Side-chain swaps in a minibinder against a DUF2634 domain-containing protein

The target, a DUF2634 domain-containing protein from Myxococcota, or possibly one domain of it: MSDSLGTDLKVEFFANGGADIAWGSGGPVTTTGLATLEQALILRLIISRGDLEELGHPRYGSQVKELIGEPLDRQNLELLRRYARQALKEDPRVEEVSSIVVRPRRSPPGVVELEATVVASTGDTLSLGVSVDLG

The starting binder, 65 residues long: RSAFEALSESSDAVVRESAERLRRGGKSTEKQRRAAATLLRVSPAFRVLFEELPEEERRAIEASL

The predicted pose of the binder on its target:
């Protein structure tokens, strides 16, 4: 596959939920294919829906941060899964969200580990994970 | 070749289009600057594209952080 069809800056994601671009000896590193889609999907999960409205993207992002300060009970964890699924399905390269697993963390409290598996429009399967601080 | 031309539609079109709107739109509004600040906090790709914005706009957006 030719990478003339597209590239993106390679992003490294950290356990604390942070992200930064990857650096090589010659400067920023790029990525293609499924890694590019993974990076875009993580961004859709962490940006609040509506925040990009004034730049022309009112539906980009998720409602997961609406759960900040709420108890992490069964009902709210189901809402979290629904919000994550909705955000991921907005990407035109996502054919299907085959699973979303949420696991509340005991330490630190209020953090939830979210793991999603999607089927890309190419038919390839992609798994991604994020930590969401809802405390 | 600029960072805008290197990033494809399929890679992160929303981030690219957001940066392009700021580059071509002249003087940004306060609401646009707040949206751009959101992208600066969370999108490494946007941080690279941000460096290609005019200096006045970069400073205005940084003031919204």
């Amino acid at each position: 596959m030719s990478d003339s069809l597209g590239t993106d800056l390679k992003v490294e994601f950290f356990a604390n939920g942070g992200a930064d671009i990857a650096w090589g000896s010659g400067g920023p590193v790029t990525t293609t294919g499924l890694a590019t889609l993974e990076q875009a999907l993580i961004l859709r999960l962490i940006i609040s829906r509506g925040d990009l409205e004034e730049l022309g993207h009112p539906r980009y992002g998720s409602q997961v941060k609406e759960l900040i300060g709420e108890p992490l009970d069964r009902q709210n964890l189901e809402l979290l899964r629904r919000y994550a699924r909705q955000a991921l399905k907005e990407d035109p390269r996502v054919e299907e969200v085959s699973s979303i697993v949420v696991r509340p963390r005991r330490s630190p409290p209020g953090v939830v580990e979210l793991e999603a598996t999607v089927v890309a429009s190419t038919g390839d399967t992609l798994s991604l994970g994020v930590s969401v601080d809802l405390g | 070749r600029s960072a805008f031309e290197a990033l494809s539609e399929s890679s992160d079109a929303v981030v690219r289009e957001s940066a392009e709107r700021l580059r071509r739109g002249g003087k940004s509004t306060e609401k646009q600057r707040r949206a751009a600040a959101t992208l600066l906090r969370v999108s490494p790709a946007f941080r690279v594209l941000f460096e290609e914005l005019p200096e006045e706009e970069r400073r205005a957006i940084e003031a919204s952080l």

The site combines target loops around Leu52, Leu55, His57 and Tyr60, a helix bearing Leu43, Ile46 and Ile47, and strands carrying Leu9, Val11 and Ile21. At the start, the binder's second and third helices cover the loops, its Val42 rests on the target helix, and its fourth helix meets the strands. All structures and binding outcomes here are computed, with none measured by experiment.

1. S10D is predicted to strengthen binding. The binder's loop residue Ser10 only grazes target Leu5, Thr36 and Arg93, while Asp10, in a shifted pose, grazes just Thr36. These faint contacts do not explain the gain. The variant becomes the current lead.

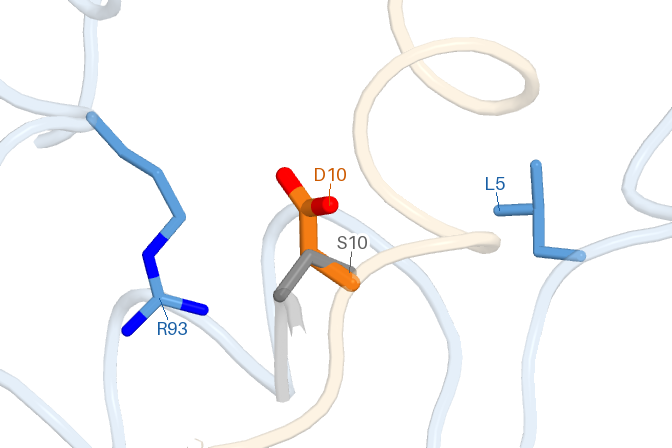
S10D beside target Leu5 and Arg93, with the old side chain gray, the new one orange and target residues blue. Only one of the repeated predictions is pictured each time, with dashes for its possible hydrogen bonds; the description keeps to bonds found in a majority of the models.

2. With R21W, predicted binding is much weaker. Arg21, in the binder's second helix, lies against target Leu55 and hydrogen-bonds to its backbone. Tryptophan leaves no reliable pose, probably because a rigid ring cannot reproduce arginine's flexible reach to that backbone.

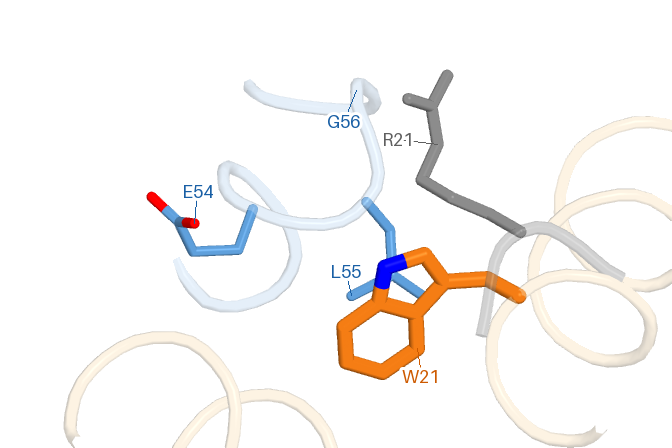
R21W with target Glu54, Leu55 and Gly56.

3. D12L/P44Y/A45R greatly underperforms in silico. In the current lead, loop residue Asp12 touches target Ala40, while Pro44 and Ala45, in the fourth helix, have no consistent partner. The variant cannot be placed with confidence, and the loss cannot be assigned to any one swap.

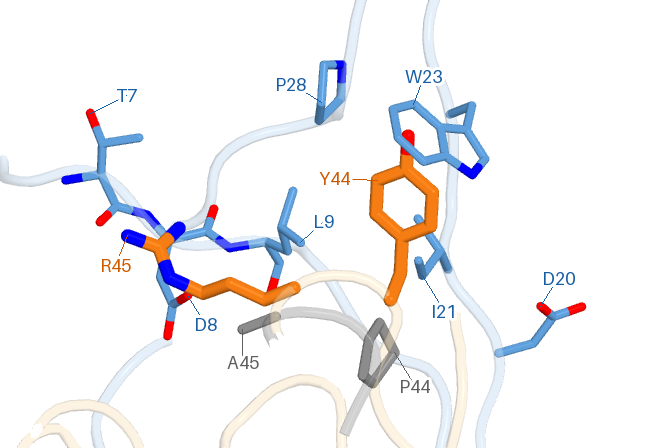
P44Y and A45R laid onto the earlier pose, with target Thr7, Asp8, Leu9, Asp20, Ile21, Trp23 and Pro28.

4. V14L is expected to hurt binding badly. Val14, in the binder's second helix, sits against target His57 and Tyr60. Leucine keeps both and also reaches target Leu52, but the pose moves. Its branched tip may fit awkwardly, although the contacts alone do not account for the loss.

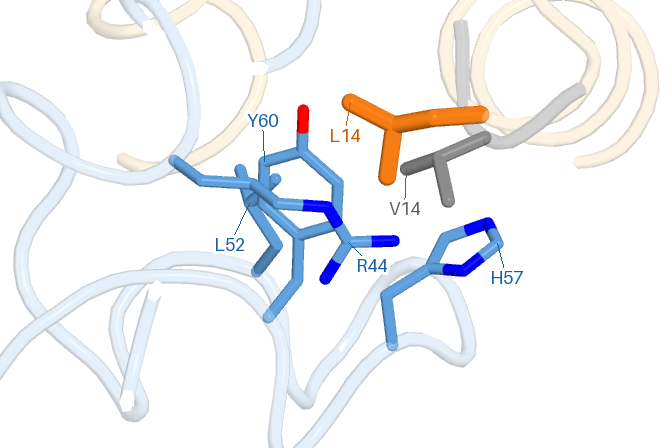
V14L with target Arg44, Leu52, His57 and Tyr60.

5. S8D is predicted to weaken binding. Neither side chain at this loop position holds a target contact. The binder shifts, its Glu9 backbone gains a hydrogen bond to target Arg44, and its Ser11 touches target Ala40 and bonds to that residue's backbone. These additions leave the decline unexplained.

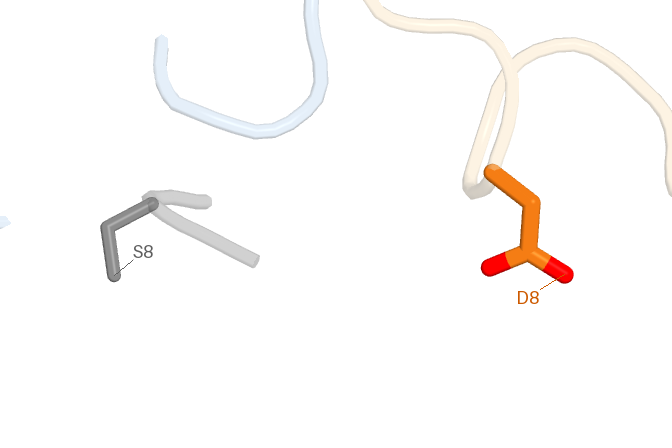
S8D with the old binder laid onto the new pose and no target residue near enough to draw.

6. S18T underperforms by a wide margin in silico. Ser18, in the binder's second helix, nestles against target Leu55. Threonine adds only a methyl group, yet no dependable pose remains. The fit may be too close for a branch, which is also less comfortable within a helix.

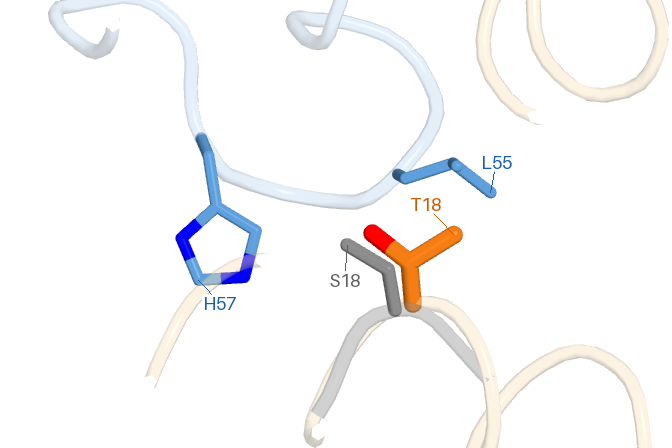
S18T laid onto the earlier pose, with target Leu55 and His57.

7. Predicted binding is far weaker with R41Y. Neither arginine nor tyrosine at this position in the binder's third helix engages the target steadily, though the pose changes. Direct contacts offer no explanation, so the effect may arise within the binder.

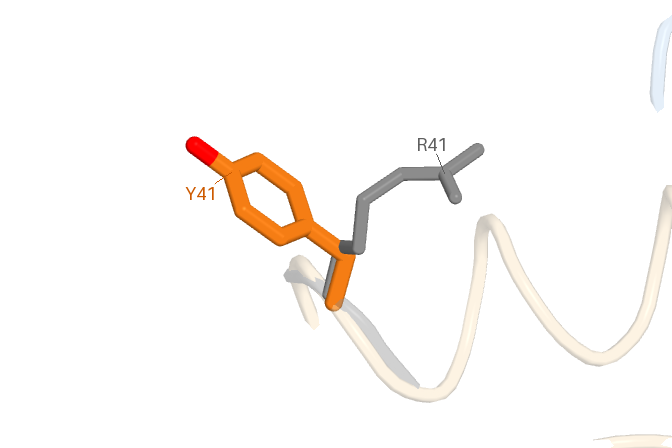
R41Y with the old binder laid onto the new pose and no target residue within drawing range.

8. A35F is predicted to weaken binding sharply. Ala35, in the binder's third helix, tucks against target Leu52 and Leu55, and phenylalanine yields no trustworthy pose. The ring suits leucines chemically, but there is probably no room for it.

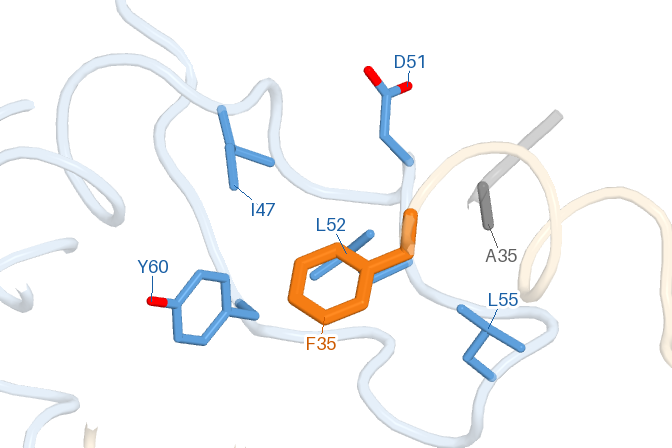
A35F laid onto the earlier pose, with target Ile47, Asp51, Leu52, Leu55 and Tyr60.

9. P44V is expected to hurt considerably. Pro44 has no steady target contact in the current lead, yet valine leaves the binder without a reliable placement. Proline fits well at the start of a helix, so it may set the geometry of the binder's fourth helix.

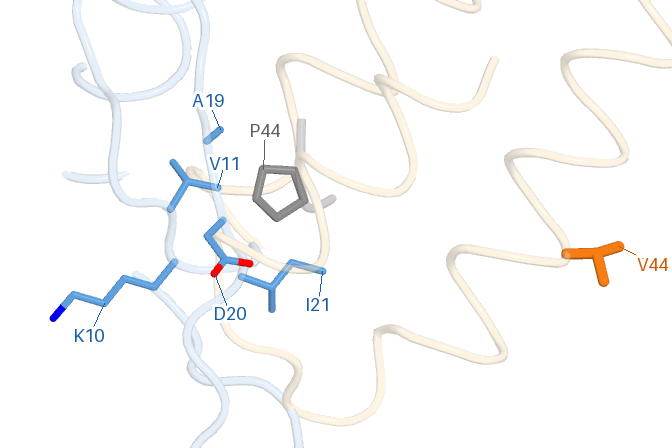
P44V laid onto the earlier pose, with target Lys10, Val11, Ala19, Asp20 and Ile21.

10. S11V outperforms the current lead in silico. Loop residue Ser11 brushes target Arg93, whereas valine brushes target Thr36 in an altered pose. Such light contact explains little, though valine may restrict the loop's shape usefully. The current lead is now S10D/S11V.

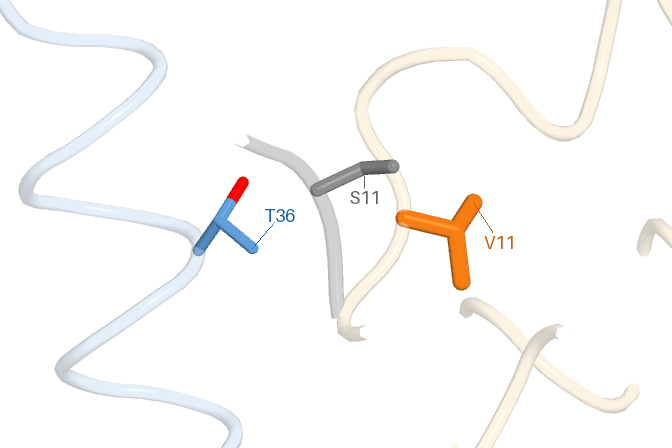
S11V with the old binder laid onto the new pose, beside target Thr36.

11. With R21H, predicted binding is weaker. Histidine still lies against target Leu55 but lacks arginine's hydrogen bond to its backbone. As the pose shifts, binder Glu17 gains a hydrogen bond to target His57, and the backbone of binder Asp10 loses one to target Thr36. Together with R21W, this suggests that position 21 needs a long, flexible donor.

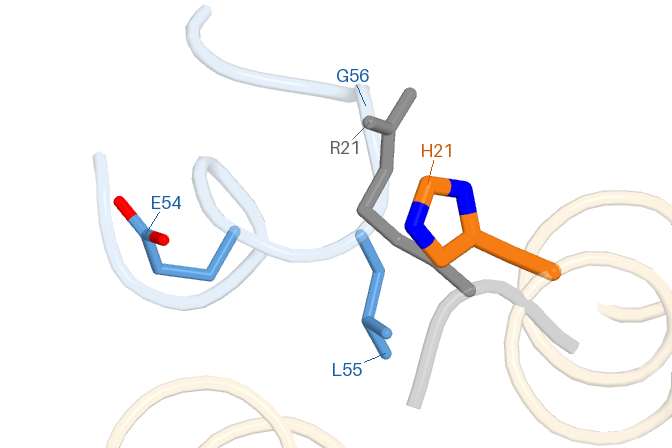
R21H with target Glu54, Leu55 and Gly56.

12. S18T, now in a lead carrying Val11, is predicted to weaken binding severely. Threonine keeps serine's contact with target Leu55, but the binder moves: its Leu22 leaves that leucine, and its Ala35 leaves target Leu52. Binder Glu17 trades packing on target His57 for a hydrogen bond, and binder Leu39 reaches target Leu43. The extra methyl appears to unsettle the surrounding fit.

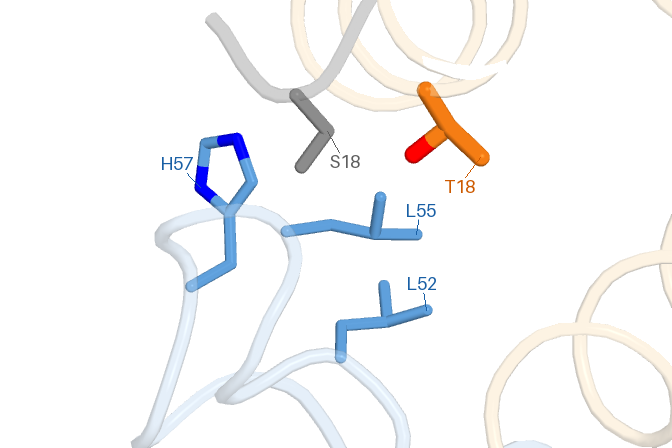
S18T with target Leu52, Leu55 and His57.

13. D10P/S18F/P44A underperforms heavily in silico. In the current lead, Asp10 touches target Thr32 and hydrogen-bonds through its backbone to target Thr36, Ser18 meets target Leu55, and Pro44 skims target Trp23. The variant has no credible pose. Crowding at position 18 is plausible, but the swaps cannot be separated.

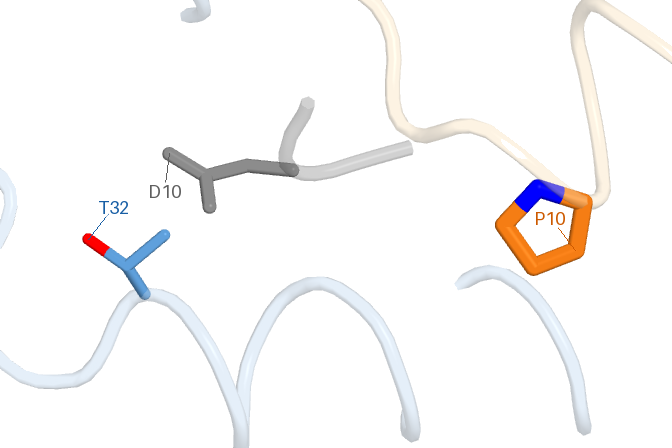
D10P laid onto the earlier pose, with target Thr32.

14. A36M is expected to hurt binding greatly. Ala36, in the binder's third helix, hardly reaches target Leu55, while methionine presses against it. The pose shifts, parting binder Asp10, Glu17 and Leu22 from target Thr32, His57 and Leu55, respectively. The longer side chain may wedge the surfaces apart.

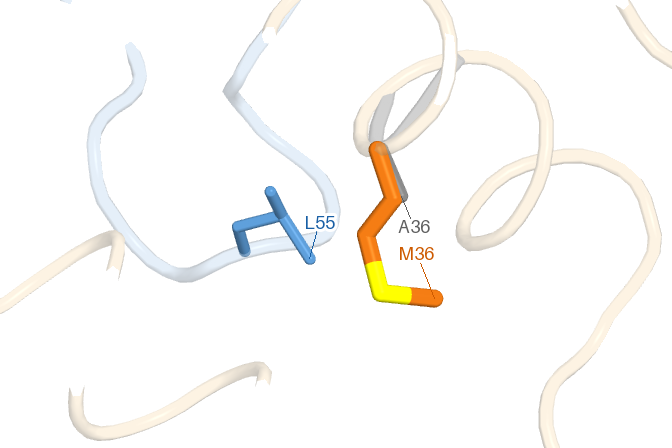
A36M with target Leu55.

15. E17I makes predicted binding much weaker. Glu17, in the binder's second helix, rests against target His57, whereas isoleucine finds no lasting contact and the binder moves. A flexible polar side chain probably suits the histidine's surroundings better than a branched hydrocarbon.

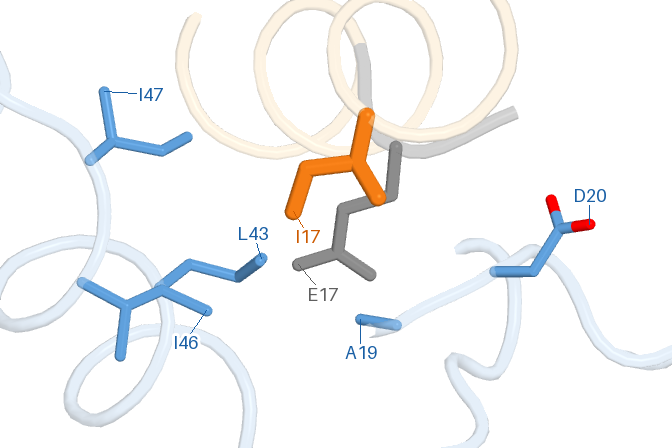
E17I with the old binder laid onto the new pose, showing target Ala19, Asp20, Leu43, Ile46 and Ile47.

16. V14M/R16Y/K27G is predicted to strengthen binding. Met14 keeps valine's contacts with target His57 and Tyr60 and adds target Leu52. Position 16, in the second helix, and position 27, in a loop, have no steady target contact before or after. In the shifted pose, binder Asp10 leaves target Thr32 and Thr36, touches target Thr30 and forms a backbone-to-backbone hydrogen bond with target Leu9. Binder Leu7 also meets that leucine, while binder Asp12 leaves target Ala40. Leucine at position 14 had the same partners as methionine, so any benefit there might lie in methionine's unbranched flexibility. No swap can be credited alone, and all three enter the current lead.

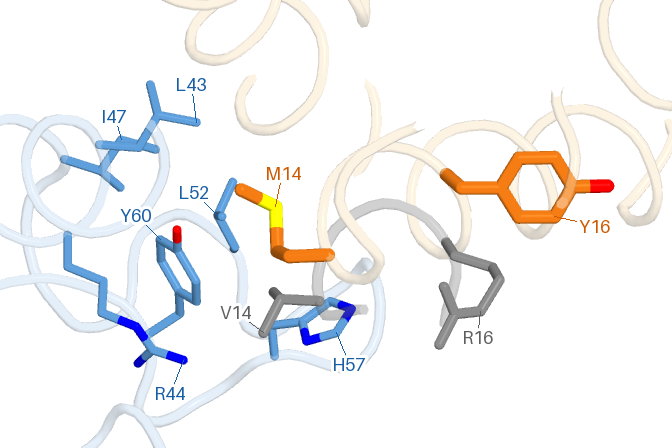
V14M and R16Y with target Leu43, Arg44, Ile47, Leu52, His57 and Tyr60.

17. R47S leaves predicted binding about the same. Arg47, in the binder's fourth helix, hydrogen-bonds to the backbone of target Ala19, and serine makes no steady contact. That bond seems dispensable, but without a gain the current lead keeps arginine.

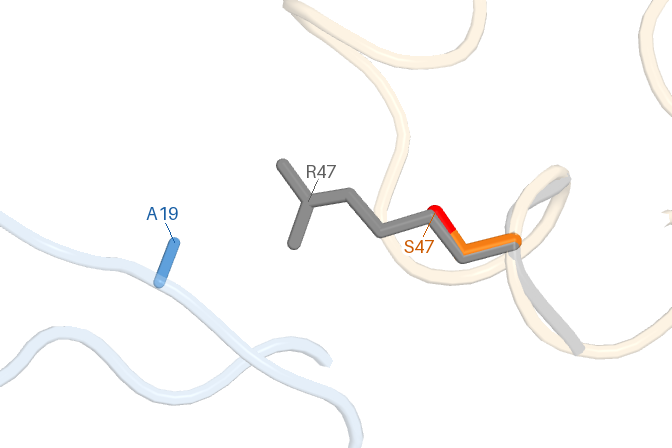
R47S with target Ala19.

18. D10L/P44I/V48I falls far short of the current lead in silico. Before the swaps, Asp10 engages target Leu9 and Thr30, Pro44 sits among target Val11, Ala19, Asp20 and Ile21, and Val48 touches target Ile21. Afterward, no pose is reliable. Losing proline is a likely contributor, given P44V, but is not isolated here.

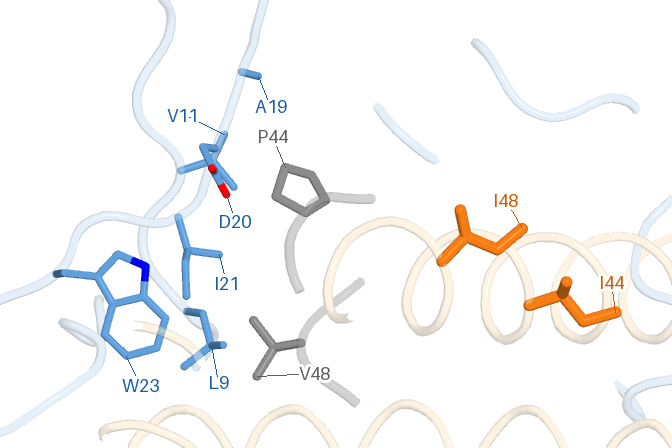
P44I and V48I laid onto the earlier pose, with target Leu9, Val11, Ala19, Asp20, Ile21 and Trp23.

The best design overall is S10D/S11V/V14M/R16Y/K27G, with a confidently modelled interface and far stronger predicted binding than the start.

Its sequence: RSAFEALSEDVDAMVYESAERLRRGGGSTEKQRRAAATLLRVSPAFRVLFEELPEEERRAIEASL

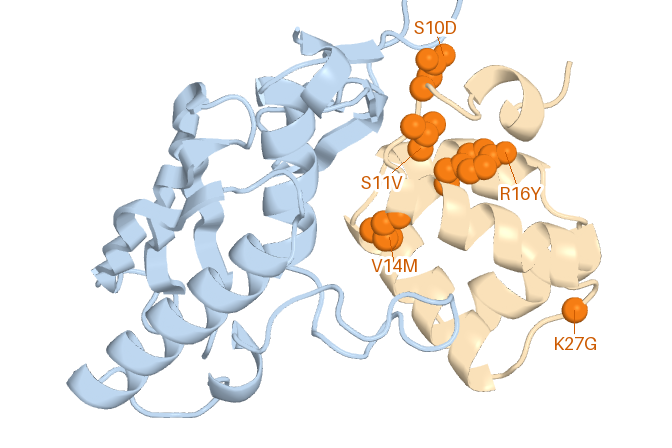
The final complex, with the target pale blue, the binder pale orange and side chains that differ from the start as orange spheres.

The predictions favor a close fit around target Leu52 and Leu55, with small binder residues at positions 18, 35 and 36 and arginine at 21 to reach the target backbone. Binder Leu22, Leu39, Lys31 and Gln32 complete that patch, the last two meeting target Glu54. Near target His57 and Tyr60, the favored design has flexible Glu17 and Met14, although methionine is tested only alongside other swaps.

Elsewhere, the modelled interface is largely nonpolar. Binder Thr38 and Val42 cover the target helix, while Pro44, Ala45 and Val48 meet the strands. Aspartate at 10 and valine at 11 are each favored in the binder loop that ends up beside target Leu9.

The predictions argue against adding bulk around target Leu55, replacing binder Pro44, or introducing aspartate at 8, leucine at 14, isoleucine at 17 or tyrosine at 41. On this target, preserving the overall fit appears to matter more than adding an individual contact.